# Fitting a helical minibinder to ribosomal protein uL24

An exposed methionine, flanked by a proline and surrounded by lysines, marks this binding site on the large ribosomal subunit protein uL24 from Planctomycetota. Every structure and outcome here is computed rather than measured, so changes in binding reflect how a prediction rates each variant's interface.

Target sequence: MNFRINDEVIVISGASKGHQGKIIKIDRDAKKVIVEGAAKVWKHVRQSQKNPQGGRLSKEMPISASNVMIVDPSTGKPSRIGLRFLQDGSKERFAKQSGTSLGQVSPAKSSRAAK

Starting binder sequence: GEGETEEERRRRERRIAELRERQLDVFDMMEALEEENGPPEDYDDWSPEARARLRRFWRIFDRLQRLMEREERR

Modelled complex:
């Protein structure tokens, strides 16, 4: 799974289908993500020092990572994520639809770039 | 949809609410595991028992989600 916190994604299936937002939490083993504003439910919480107000709080619930796709920053459309090596040997994610970079995954290794 | 009585609709809505409350309870248990063991980004630092418990909680969470979706389609 190649998603990262703060990736802009769109929900492509399920009850939150069509919602677009940033990933705020990832569980890589379970292949779950929490998307800001998606799958919100209300939860009753007791008054405590941690929650001095108590009552009802809104909570984003996790959804399957298979239910989201990256939003291509160039086109604004859903895209799959690709991986590629740059000239300096670093690895980056890119939106396969347009080829636009999504950021570096690993740091540059100059020996890798020379080949 | 059409043909559902008011009593049937209220009963379905109560079932969905009960399933949601159980799902939220499971999610609270998952959050407690994360507080005990650290974020799941690095699962290898968790004990095998803690990882197994988290996986079991995910299975229950997913089953409850499917049951709620089934009730919504009725």
């Amino acid at each position: 799974m190649n998603f990262r916190i703060n990736d802009e994604v769109i929900v492509i299936s399920g009850a939150s289908k069509g919602h677009q937002g940033k990933i705020i939490k990832i569980d890589r083993d379970a292949k779950k993500v929490i998307v800001e504003g998606a799958a919100k439910v209300w939860k009753h919480v007791r008054q405590s020092q941690k929650n001095p107000q108590g009552g009802r709080l809104s909570k984003e619930m996790p959804i399957s990572a298979s239910n989201v796709m990256i939003v291509d920053p160039s086109t604004g459309k859903p895209s799959r994520i690709g991986l590629r090596f740059l000239q300096d040997g670093s690895k980056e994610r890119f939106a396969k639809q347009s080829g636009t970079s999504l950021g570096q995954v690993s740091p540059a290794k100059s020996s890798r770039a020379a080949k | 949809g059409e043909g559902e009585t008011e009593e049937e609709r209220r009963r379905r809505e109560r079932r969905i609410a009960e399933l949601r409350e159980r799902q939220l309870d499971v999610f609270d248990m998952m959050e407690a595991l994360e507080e005990e063991n650290g974020p799941p980004e690095d699962y290898d630092d968790w004990s095998p028992e803690a990882r197994a418990r988290l996986r079991r909680f995910w299975r229950i969470f997913d089953r409850l989600q499917r049951l709620m979706e089934r009730e919504e389609r009725r």

The methionine is target M61, and its neighbour is P62. The 74-residue binder approaches them with two helices joined by a loop. From the first helix, binder Q23, L24 and F27 rest against M61, while D28, E31, E34 and E35 pair with target lysines. In the loop, binder P40 and Y43 meet target D27 and D29. From the second helix, binder W58 and F61 contact P62, and R55 and D62 form salt bridges with target D29 and K32, respectively.

Each variant is made from the best design so far, the current lead, and compared with it.

## 1. R to K at position 55

The R to K variant's predicted affinity for the target is maintained. Binder R55, in the second helix, forms a salt bridge with target D29, whereas the shorter lysine finds no lasting partner. Losing that pair costs nothing evident, which suggests that it contributes little. The starting design remains the current lead.

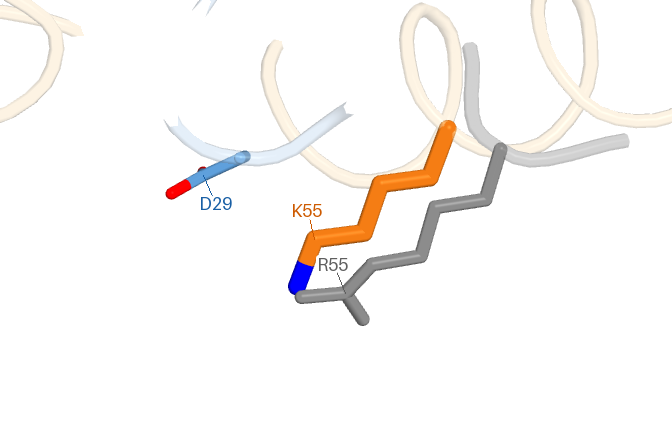
R to K at binder position 55 beside target D29, with the old side chain in gray, the new one in orange and target residues in blue. Here and below, any dashes link polar atoms that lie close in one sampled model; the text goes by what most predictions agree on, which may be fewer bonds.

## 2. D to E at position 28 and D to S at position 44

The binder is altered by these two substitutions, and its modelled grip on the target tightens. In the first helix, D28 bridges to target K43 and K59; the longer E28 pairs with K43 alone and also lies against it. Loop position 44 has no stable contact before or after.

Elsewhere, binder L24 gains contact with target K59, binder Y43 gains a hydrogen bond to target D27, and the R55 salt bridge disappears. Either substitution could be responsible for the improvement, and both are carried forward.

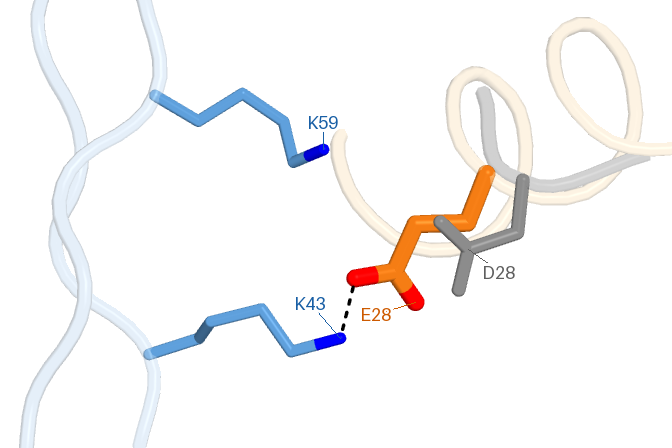
D to E at binder position 28, with target K43 and K59.

## 3. L to Y at position 54 and W to K at position 58

Carrying these second-helix substitutions, the predicted complex appears far less stable than that of the current lead. Binder L54 only grazes target D27, but W58 hydrogen-bonds to it and spreads across D27, A30, K32 and P62. The variant cannot be placed reliably. Trading a broad ring for a flexible positive chain beside target K32 is the likelier cause, although the tyrosine may contribute. Neither is kept.

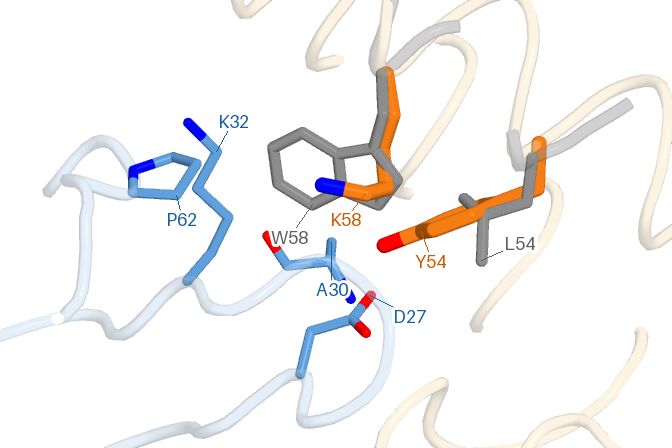
W to K at binder position 58 and L to Y at 54, laid onto the earlier pose, with target D27, A30, K32 and P62.

## 4. Y to S at position 43

This variant's computed affinity is about unchanged. In the binder loop, Y43 hydrogen-bonds to target D27 and leans on D29, while serine makes a hydrogen bond to D29 instead. A small hydroxyl-bearing residue seems to serve this acidic edge as well as a large one. The current lead retains tyrosine.

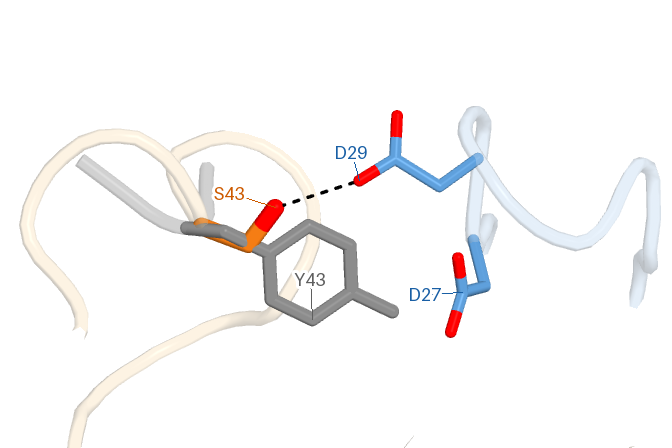
Y to S at binder position 43, with target D27 and D29.

## 5. E to K at position 31 and P to S at position 40

These substitutions loosen the binder's predicted grip. In the current lead, first-helix E31 pairs with target K59, and loop P40 touches target K25. The variant has no dependable pose from which to read new contacts. Charge reversal plausibly turns attraction to K59 into repulsion, and serine may also make the loop more flexible. Both are dropped.

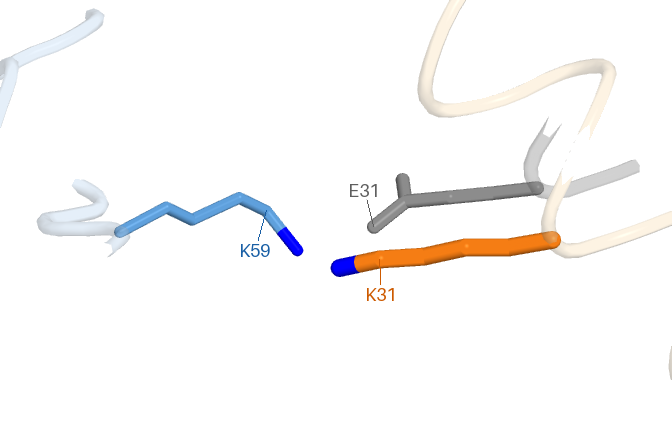
E to K at binder position 31, with target K59.

## 6. F to K at position 27 and E to Q at position 41

With this pair, the modelled complex appears much less stable. Binder F27, in the first helix, covers target K59, M61 and P62, whereas loop E41 only brushes target I5, I26 and R28. No convincing arrangement emerges for the variant. The main suspect is lysine at 27, which would put a charge on a nonpolar patch next to another lysine. The current lead stands.

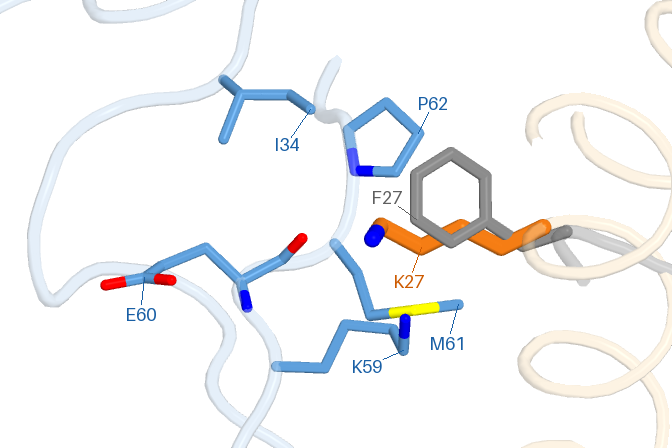
F to K at binder position 27, laid onto the earlier pose, with target I34, K59, E60, M61 and P62.

## 7. E to D at position 28 and P to V at position 40

The variant's expected affinity holds about level. Binder D28 again bridges to target K43 and K59, while binder L24 loses its contact with K59. In the loop, valine rests on target D27, where proline meets K25. The two substitutions could each be neutral or could offset one another, and this variant alone cannot distinguish those cases. Neither is adopted here.

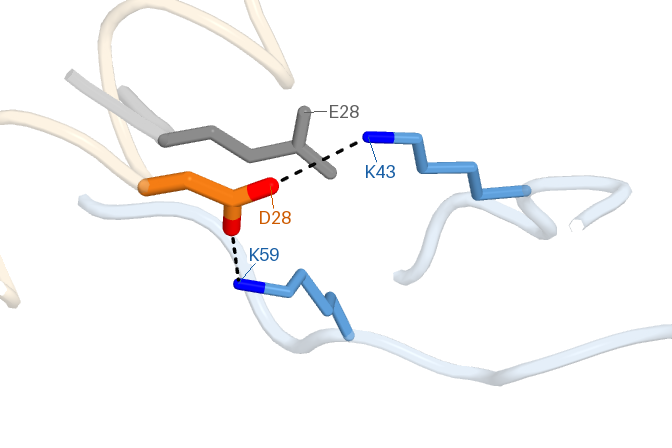
E to D at binder position 28, with target K43 and K59.

## 8. F to Y at position 61 and M to I at position 68

Altered at these second-helix positions, the binder is predicted to grip more tightly. Binder Y61 preserves the ring's contacts with target M61 and P62 and adds a hydrogen bond to the P62 backbone. Position 68 makes no persistent contact in either form, and binder R20 eases away from target V41.

A hydroxyl that reaches a backbone carbonyl without sacrificing packing is an attractive explanation, though it is not tested alone. Both substitutions enter the current lead.

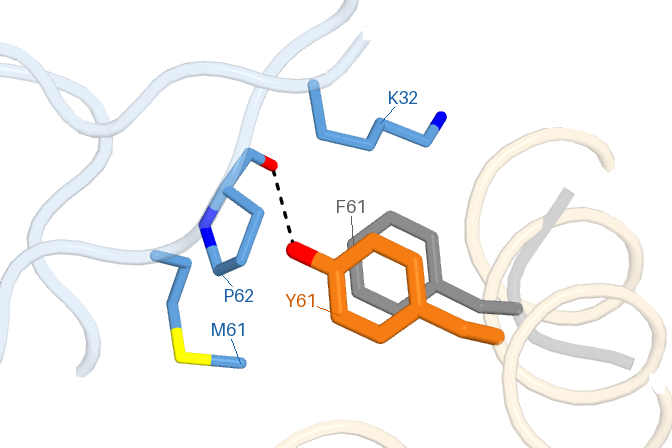
F to Y at binder position 61, with target K32, M61 and P62.

## 9. R to L at position 20 and E to T at position 31

Carrying these first-helix substitutions, the computed complex appears far less stable. Binder R20 hardly reaches target V41 at this stage, while E31 holds its salt bridge with target K59. The variant's placement is uncertain. Short, neutral threonine cannot replace that charge pair, which may explain the loss, though an effect of leucine is not excluded. Both are discarded.

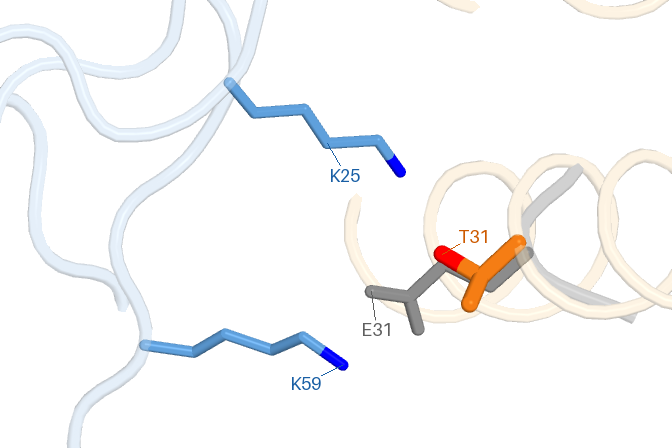
E to T at binder position 31, laid onto the earlier pose, with target K25 and K59.

## 10. P to V at position 40

The P to V variant's predicted affinity increases. Binder P40 now only skims target K25 and D27, whereas valine settles against D27. Binder R20 regains target V41, and binder Y43 gives up its hydrogen bond to D27.

The branched side chain, or release from proline's backbone constraint, may let the loop sit better. Valine brings no net gain in variant 7, so its value seems to depend on the accompanying residues. V40 is carried forward.

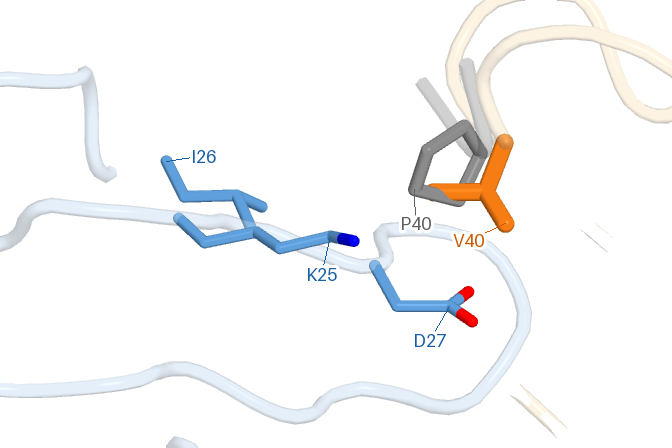
P to V at binder position 40, with target K25, I26 and D27.

## 11. E to P at position 2 and R to Q at position 20

These substitutions tighten the binder's modelled hold. Position 2, near the binder's amino terminus, has no regular target contact either way, and Q20 lies against target V41 just as arginine does. The contacts do not explain the gain. Removing a positive charge near a lysine-rich surface might help, but that is conjecture. Both join the current lead.

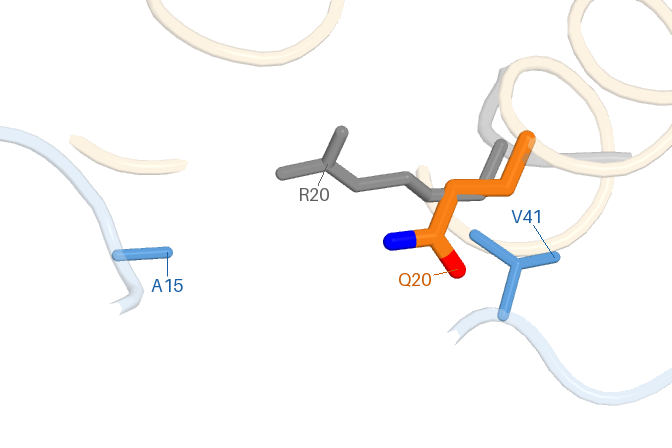
R to Q at binder position 20, with target A15 and V41.

## 12. E to D at position 31

With aspartate here, the predicted complex appears less stable than that of the current lead. Both acids form a salt bridge with target K59, so the pairing itself survives. Aspartate is one methylene shorter and may reach the lysine with poorer geometry, suggesting that length matters as well as charge. Binder E31 stays.

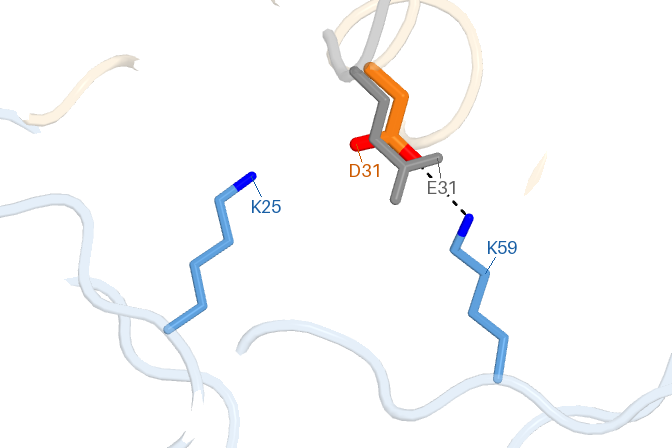
E to D at binder position 31, with target K25 and K59.

## 13. L to D at position 24 and W to D at position 58

This variant's computed affinity falls sharply. Binder L24 nestles among target V41, K43, K59 and M61, while W58 covers target A30, K32 and P62 and hydrogen-bonds to D27. The aspartates replace all this with salt bridges to K43 and K32, respectively.

The binder also shifts: its Q20 leaves target V41, its Q23 trades M61 for a hydrogen bond to K43, and its F27 loses P62 while picking up K43 and V45. New charge pairs apparently cannot repay the lost nonpolar packing. Neither substitution is kept.

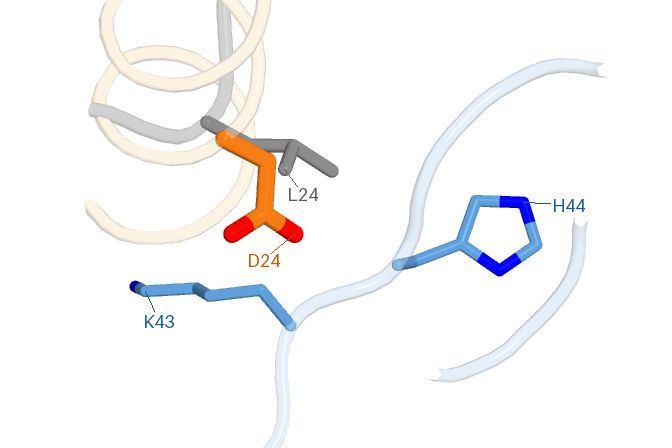
L to D at binder position 24, with the old binder laid onto the new pose beside target K43 and H44.

## 14. F to E at position 27

This single substitution greatly loosens the predicted grip. The binder loses the ring that lies across target K59, M61 and P62, and no trustworthy pose remains. Unlike variant 6, this isolates position 27. Even a charge complementary to K59 fares badly, which points to a need for nonpolar coverage. F27 is retained.

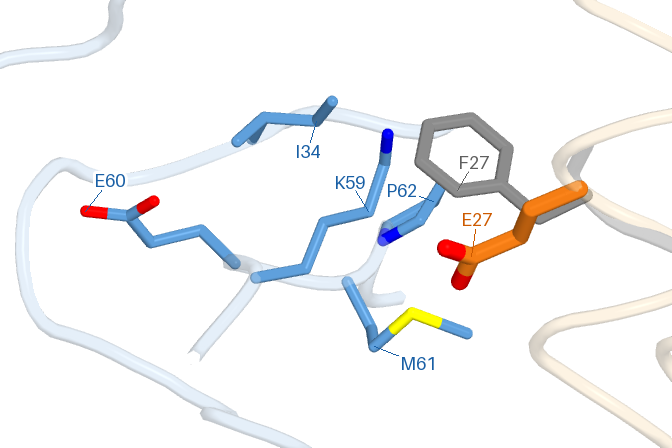
F to E at binder position 27, laid onto the earlier pose, with target I34, K59, E60, M61 and P62.

## 15. F to M at position 27 and E to K at position 31

Carrying both, the modelled complex appears far less stable. Binder M27 makes only glancing contact with target K59, without the ring's hold on M61 and P62, and binder K31 has no steady partner in place of the K59 salt bridge. The pose moves, with binder V40 leaving target D27 and binder Y43 sliding from D29 to D27.

Methionine may lack the necessary flat surface, but the simultaneous charge reversal prevents a clean verdict. The current lead is unchanged.

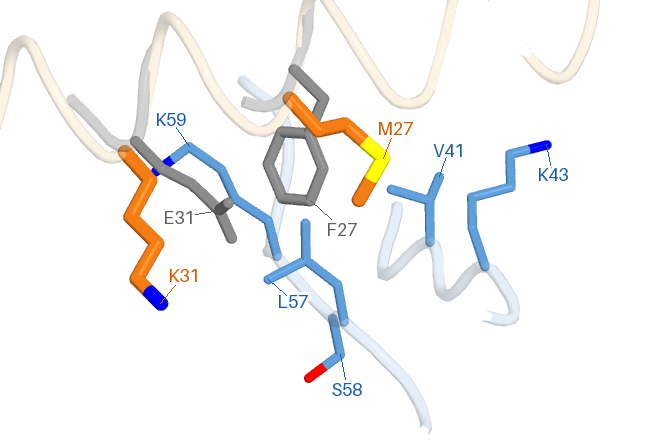
F to M at binder position 27 and E to K at 31, with the old binder laid onto the new pose near target V41, K43, L57, S58 and K59.

## 16. V to K at position 40 and W to F at position 58

The variant's expected affinity drops steeply. In the current lead, V40 touches target D27, and W58 hydrogen-bonds to it while covering A30, K32 and P62. The variant has no reliable placement. Phenylalanine is smaller and lacks tryptophan's hydrogen-bond donor, so aromatic character alone may be insufficient, although lysine could also disturb the loop. Both are set aside.

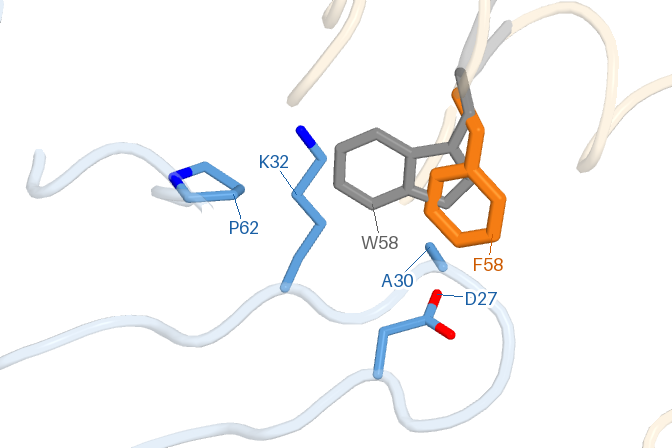
W to F at binder position 58, laid onto the earlier pose, with target D27, A30, K32 and P62.

## 17. E to L at position 34 and D to Y at position 62

With these substitutions, the binder's predicted hold is much weaker. First-helix E34 pairs with target K25, and second-helix D62 with target K32. Neither replacement can form a salt bridge, and the variant's position cannot be established. At least one of these acids probably matters, so the current lead keeps both.

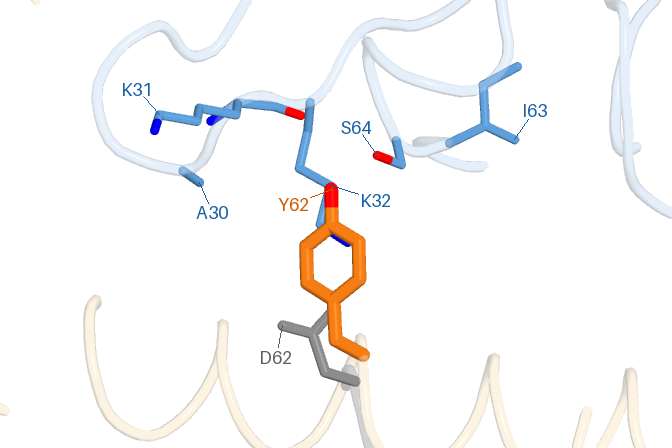
D to Y at binder position 62, laid onto the earlier pose, with target A30, K31, K32, I63 and S64.

## The final design and what the target wants

The best design overall is variant 11, which is predicted to bind far better than the start. It carries E to P at position 2, R to Q at 20, D to E at 28, P to V at 40, D to S at 44, F to Y at 61 and M to I at 68.

Final binder sequence: GPGETEEERRRRERRIAELQERQLDVFEMMEALEEENGPVEDYSDWSPEARARLRRFWRIYDRLQRLIEREERR

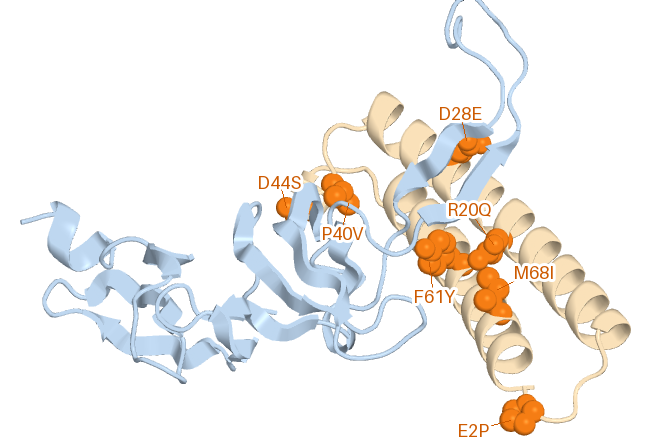
The whole final complex, with the target in pale blue, the binder in pale orange and side chains that differ from the start as orange spheres.

The predictions favor a nonpolar centre over target M61 and P62, built from binder L24, F27, W58 and Y61. The evidence is most direct for F27, since the others change only in pairs. W58 and Y61 each combine a broad ring with a hydrogen bond, to target D27 and the P62 backbone respectively.

Around that centre, they favor binder acids facing target lysines: E28 with K43, E31 with K59, E34 with K25 and D62 with K32. At position 31, glutamate is preferred to aspartate. At the edges, binder V40 suits target D27, Q20 and Q23 rest on target V41 and M61, and positions 43 and 55 tolerate the replacements tried.

The changes to avoid, by these predictions, are putting charges into the nonpolar centre, shrinking its rings, and neutralizing or reversing the surrounding acids. A new salt bridge is unlikely to compensate for the loss of a well-fitted hydrophobic side chain.